# Side-chain swaps in a minibinder against a Frankia methyltransferase domain-containing protein

The target was a methyltransferase domain-containing protein from unclassified Frankia.

Target sequence: MTRQLHRSAVAEGLAVTAVEADAATFTVADPVPLVYAVFNTFFLLADRDVQSRFLAQAAKALGDGGSLVLETFVPRPGRLPDGAHPGMFPADSAVVVKQRSTERVVLFAATNTPTARTFDYHEIVLADGAPVRMYPGRMLYLWPEEIDALAAAAGLRLAYRWGDWDATAYDPNAARKHVSVYRR

Starting binder sequence: MKVRKYRLKTKGGNDILLFLFKDDNGRTLAIFFFDKFFDEDDEEEIIEIAIERAKEILELLKKADE

In silico complex, binder last:
């Protein structure tokens, strides 16, 4: 039985609760004006049924005039001999700096498998004086119009699509990410 | 404003964080989903980023709607 996450609303301040819960089954007692997931978090729901149920639960949680806002990377079209669509880059691997501060670096080392639409990765933490820490993860990515189709099946319509958090118009030929606003 | 944090497990092995931002009456103002990867020492910074992002989203939506 999925725990009702809003039952912790009476707790004051910041509290951490570890729960065995499916992210796709969260509920809240009252409608909310905003549900948002940034930095590709929607793709961390690395199962298509989980992604669909998350959208259904977000739609259910939103009040009148409420918005679901997603920020995800755009799988880019590539030129393969057979015309296939690669992910963020052709079936290949990359390491990028995710975060850098005075005594700490976080690297994101990832492999894209376009045929599976998976992006398998490690976040690698290098902190001065500490052992290296590695955190594996997997993303199941989608093109923006495929997210729109899943959202529509959940009763959510695309209201806006931006290329960045400054509301710059989304350019489907160049954008590496999108910020998309969905409403019931 | 009060913040309630949950760690959620997903199929496929990823963990994610769920933040509930609440008013003084316990009503949920926003639901924020975020990557599990953050040091505990960074939680206050994550919450500040989430609040700033929510304000930016609401401002952008206000302008976009009119």

All structures and binding outcomes described here were predicted computationally, not measured.

## F34Y

F34Y was predicted to weaken binding relative to the template, meaning the best design so far and initially the starting binder. F34, on the binder's third strand, lay against target V38 and F39. Tyrosine retained only the F39 contact, and the binder shifted, suggesting that the added hydroxyl suited this nonpolar patch poorly.

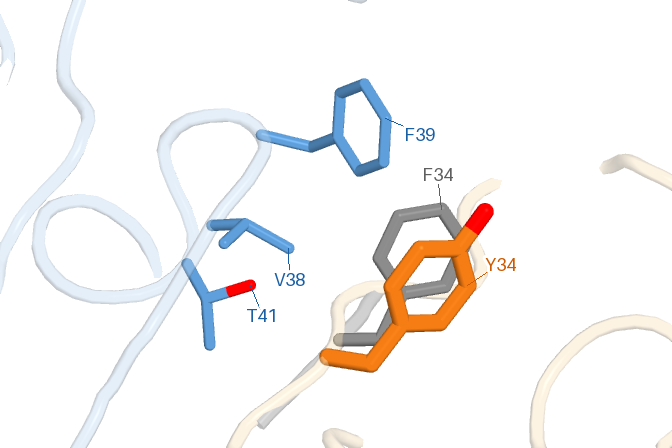
F34Y beside target V38, F39 and T41, with the old side chain in gray, the new one in orange and target residues in blue. In every panel, a dashed line is a polar contact in that particular model; the text follows the consensus of the predictions, so the two can differ.

## K9L/I31A

Given K9L/I31A, the variant was expected to fall short of the template. Both binder positions kept their backbone hydrogen bonds, loop residue 9 with target A21 and third-strand residue 31 with target L34 and Y36. Alanine, however, no longer reached target V28 and V32, and the binder moved. Lost hydrophobic packing was a plausible cause, although neither swap was tested alone.

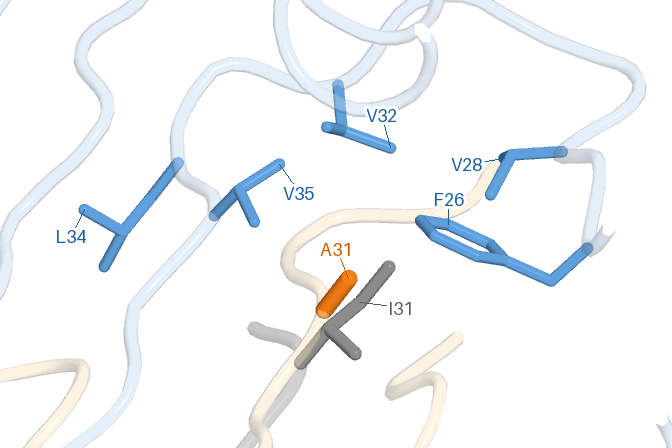
I31A among target F26, V28, V32, L34 and V35.

## K2M/A30I

With K2M/A30I, the modelled binder held the target less firmly. Binder position 2, on the first strand, remained peripheral. On the third strand, A30 had rested on target L34, whereas isoleucine met target V32 and V35 and formed backbone hydrogen bonds with L34 and Y36. These had been partners of binder I31, so the strand may have slipped into a less favorable register.

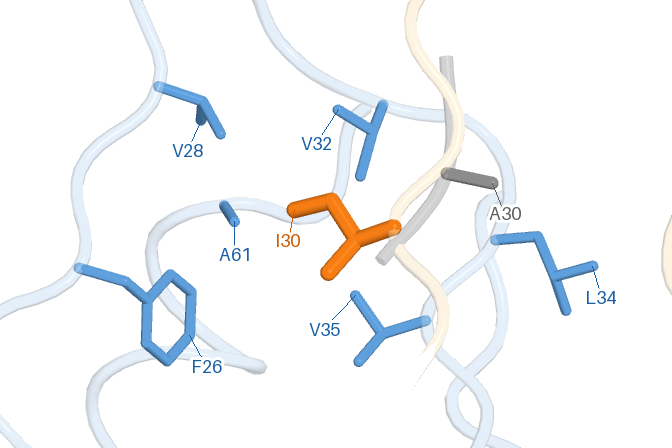
A30I near target V32, L34 and V35, with the old binder superimposed on the new pose.

## D35Q/A64L

D35Q/A64L left predicted binding about level with the template. Glutamine on the third strand preserved contact with target L44 and removed a negative charge near target E123. Leucine in the helix added packing against target W162 but lost a backbone hydrogen bond to target Y160. The binder also repositioned, and gains and losses may have cancelled.

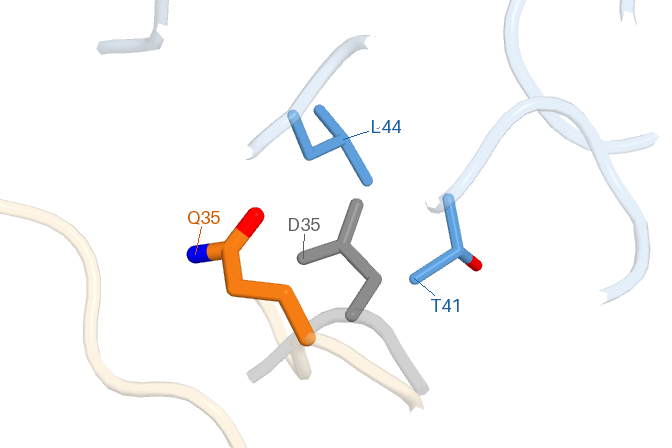
D35Q near target T41 and L44, with the old binder superimposed on the new pose.

## Y6E/F32I

Relative to the template, Y6E/F32I made a much poorer binder in the prediction. First-strand Y6 had covered target T17 and V19, while glutamate found no lasting partner. On the third strand, isoleucine kept F32's contact with target Y36 but not V38, and the binder settled differently. The loss of either aromatic ring could have contributed.

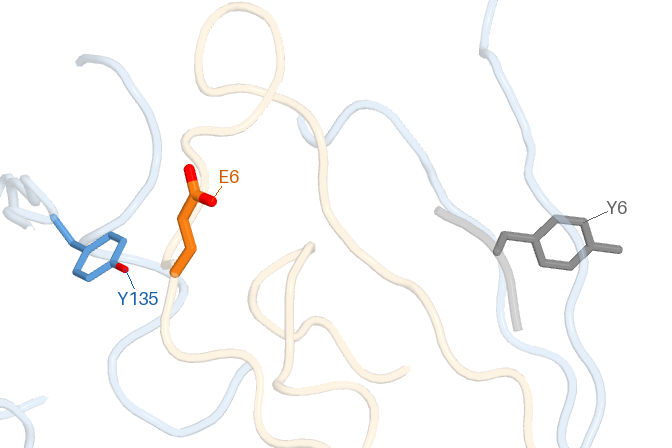
Y6E and target Y135, with the old binder superimposed on the new pose.

## D35P

Carrying D35P, the variant was predicted to be a stronger binder and became the template. Proline kept the contact with target L44, added target F39 and removed the like charge near target E123. Elsewhere, binder K11 gained a salt bridge to target D47, and binder N14 traded hydrogen bonds to the target backbone for one to Y121. Because D35Q/A64L had also removed the charge without benefit, proline's nonpolar ring or rigidity probably mattered.

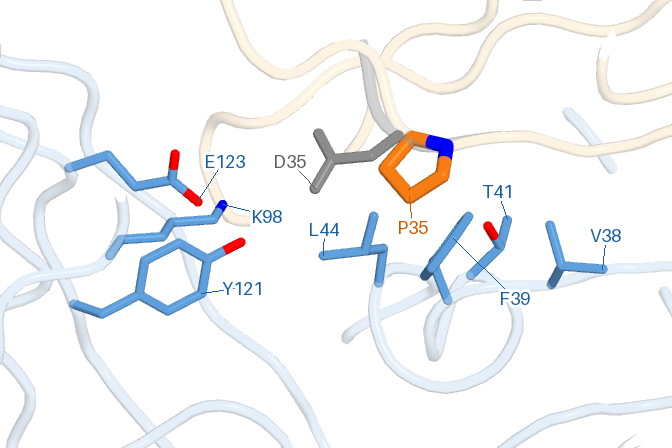
D35P with target F39, L44, Y121 and E123.

## A54T

A54T weakened predicted binding. A54, in the binder's helix, sat against target Y36, and threonine added hydrogen bonding to that residue. However, packing was lost elsewhere, including binder P35 with target L44 and binder I57 with target V69. The larger, β-branched side chain may have disturbed the seating of the helix.

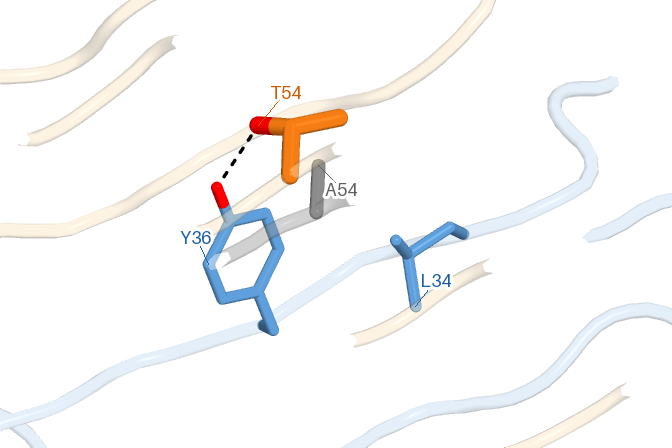
A54T beside target L34 and Y36.

## L29F/F34L

Given L29F/F34L, the variant was expected to roughly equal the template. Both swaps lay on the third strand. Position 29 still only grazed target P33 and L34, while leucine at binder position 34 gave up close packing with target V38 and F39. New contacts, including binder F21 with target Y36, may have compensated.

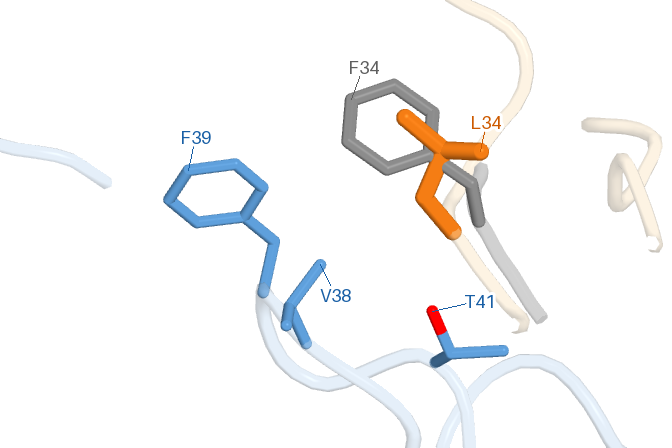
F34L beside target V38, F39 and T41.

## F32K

With F32K, the modelled binder held the target far less firmly. The third-strand phenylalanine had packed against target Y36 and V38, whereas lysine made no persistent contact. This single swap suggested that a flexible, charged side chain could not replace the ring on that surface.

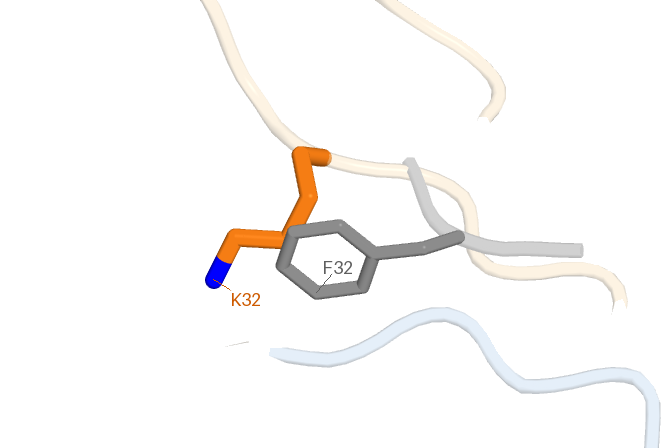
F32K with the old binder superimposed on the new pose and no target residue near enough to draw.

## K11D/P35L

K11D/P35L sent computed binding sharply down from the template. Aspartate in the binder loop lost the salt bridge to target D47, whose charge it shared. Leucine on the third strand kept target L44 but exchanged F39 for L45. Charge reversal, loss of the proline or both could have been responsible.

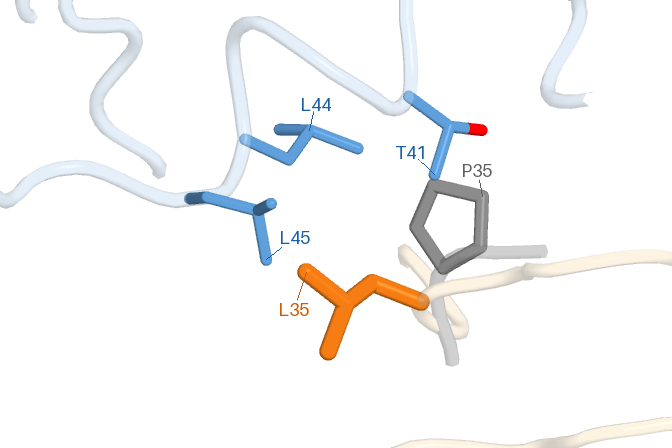
P35L near target T41, L44 and L45, with the old binder superimposed on the new pose.

## L29S

Relative to the template, L29S yielded a poorer predicted binder. Leucine and serine at this third-strand position both merely brushed target P33 and L34, so the contacts did not explain the decline.

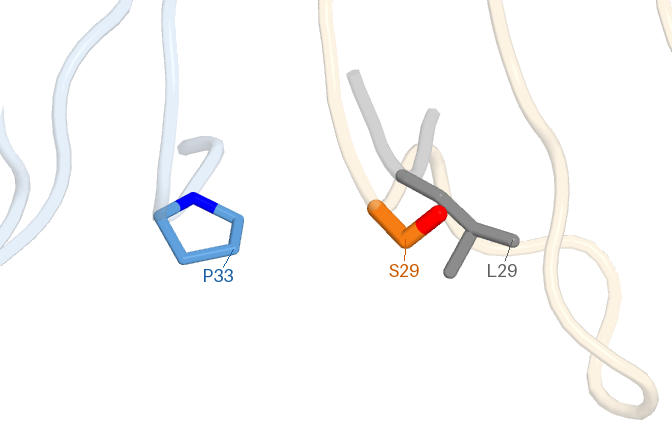
L29S beside target P33.

## L29T/F38Q

Carrying L29T/F38Q, the variant was expected to bind much like the template. Threonine stayed at the margin of target P33 and L34. Binder loop residue F38 had contacted target V106, E123, V125 and Y135, and glutamine retained only Y135, suggesting that much of this packing was dispensable.

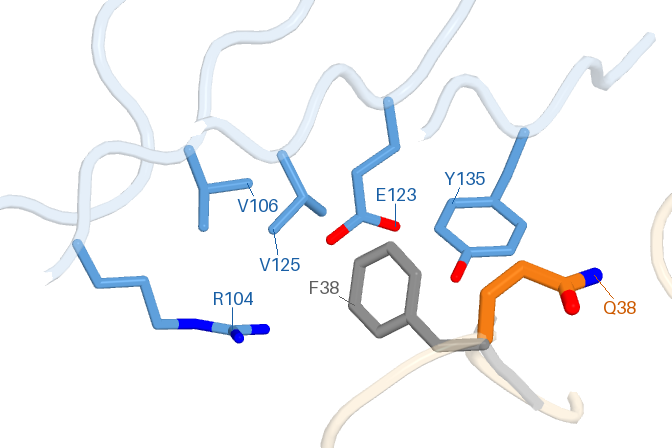
F38Q with target R104, V106, E123, V125 and Y135.

## L60I

L60I had no appreciable effect on predicted binding. This helix position kept target W162 and exchanged target W165 for D166 and A167. The site apparently accepted either aliphatic shape.

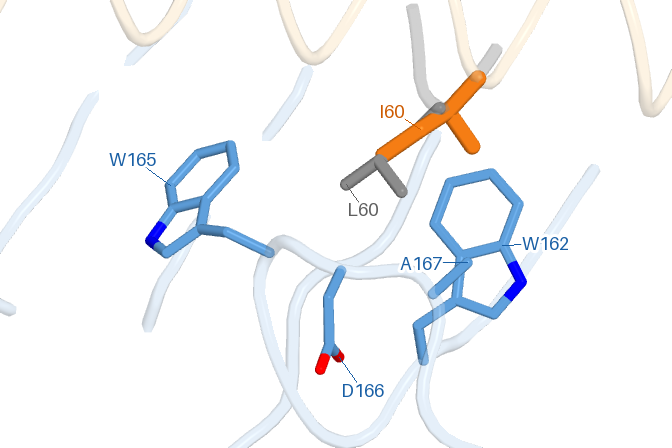
L60I with target W162, W165, D166 and A167.

## D39L

Given D39L, the variant was expected to match the template. Both side chains at this binder loop position only skimmed target Y135, consistent with a peripheral site where charge mattered little.

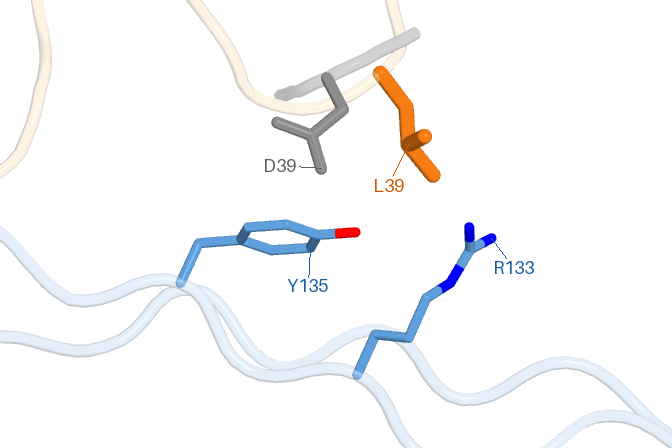
D39L near target R133 and Y135.

## F32H

With F32H, the binder's computed hold on the target was much weaker. Histidine stayed against target Y36 and hydrogen-bonded to it, but lost target V38. Binder helix contacts with target V69 and Y160 also disappeared. A smaller, polar ring seemed unable to replace phenylalanine's hydrophobic coverage, even with an added hydrogen bond.

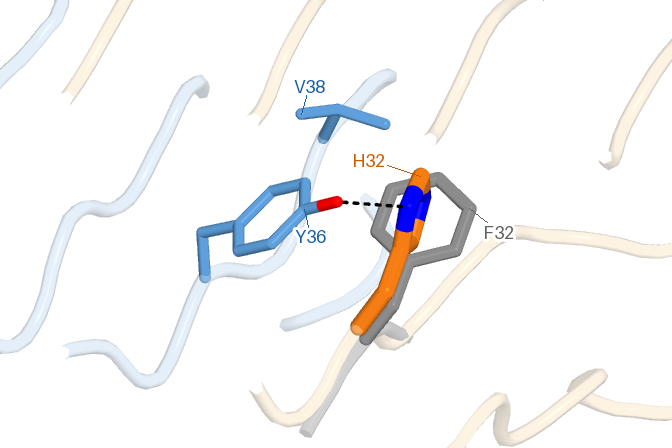
F32H beside target Y36 and V38.

## K11S/E40L

K11S/E40L raised predicted binding above the template, and both loop swaps were carried forward. Binder K11 and E40 had formed salt bridges with target D47 and R133, respectively. Serine only grazed target A46, and leucine had no stable partner, although binder R53 gained contact with target V38. Exposed salt bridges often contribute little, but the contacts did not clearly explain the gain, and neither swap could be credited alone.

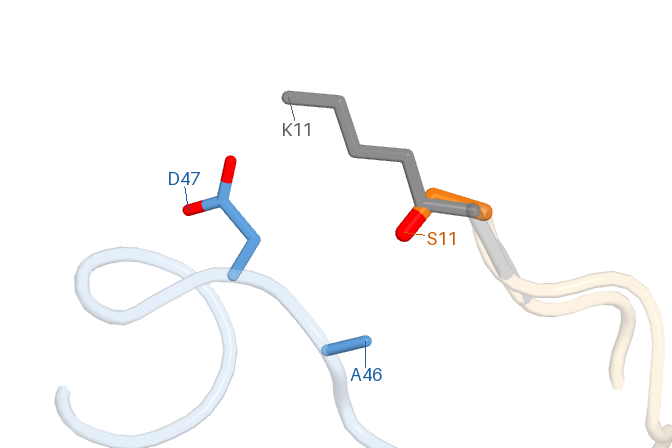
K11S near target A46 and D47.

## G12Q/F34S

Relative to the new template, G12Q/F34S made a far poorer predicted binder. Loop residue G12 had lightly touched target P136, G137 and R138, whereas glutamine engaged target A46 and D47 as the binder shifted. Serine gave up F34's packing against target V38 and F39. That loss may have contributed, as may the loss of glycine's backbone freedom.

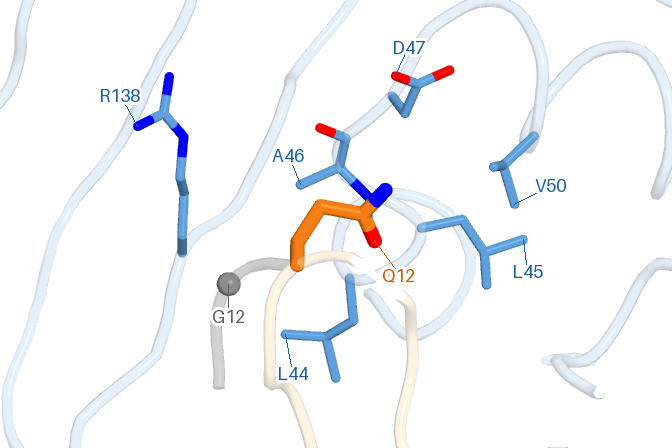
G12Q with target L44, A46, D47 and R138.

## F32K/R53H

Carrying F32K/R53H, the variant was predicted to bind much more weakly than the template. The binder moved, and both positions lost target V38 while retaining target Y36; histidine in the helix also kept target W165. The earlier result for F32K alone made it the likelier cause, leaving the effect of R53H unresolved.

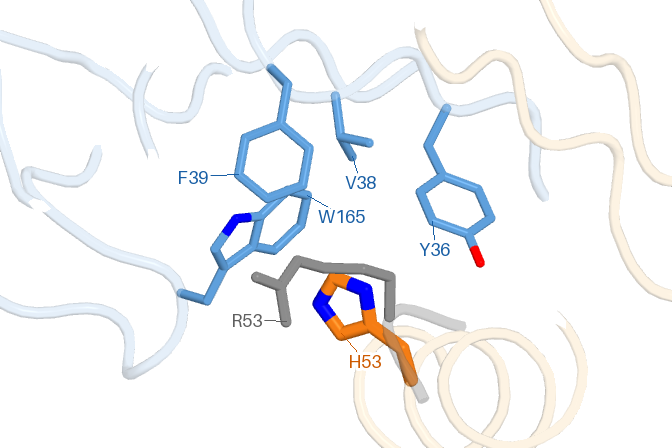
R53H with target Y36, V38, F39 and W165.

## Final design: K11S/D35P/E40L

The best design combined D35P with K11S/E40L and was predicted to bind far better than the starting binder, with a confidently modelled interface.

Final binder sequence: MKVRKYRLKTSGGNDILLFLFKDDNGRTLAIFFFPKFFDLDDEEEIIEIAIERAKEILELLKKADE

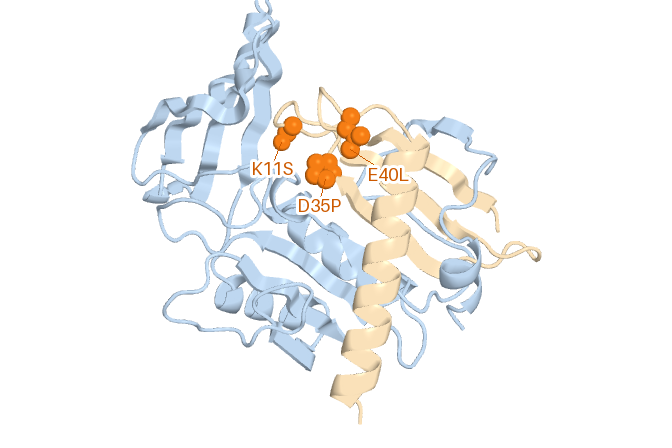
The final complex, with the target in pale blue, the binder in pale orange and the K11S/D35P/E40L side chains as orange spheres.

The predictions favored a hydrophobic binder strand paired through its backbone with target L34, Y36 and V38. On that strand, I31 and F33 covered the nonpolar surface around target F26 and V35. The clearest preferences were phenylalanine at binder position 32, spanning target Y36 and V38, and proline at 35, against target F39 and L44. Binder position 34 appeared to suit phenylalanine or leucine.

In the binder's helix, the predictions favored a small alanine at 54 and accepted leucine or isoleucine at 60. Binder I57 and L61 supplied further hydrophobic packing, and binder D65 paired with target R183, although these, like F33, were never varied. In the loops, S11 with L40 was preferred to the original charged residues.

The predictions argued against polar or charged residues at binder position 32, tyrosine at 34, threonine at 54 and serine at 29. Paired swaps cautioned, less directly, against enlarging binder A30 or G12, shrinking I31, and placing serine at 34 or acidic residues at 6 or 11. Added hydrogen bonds did not rescue predicted binding when central hydrophobic packing was lost.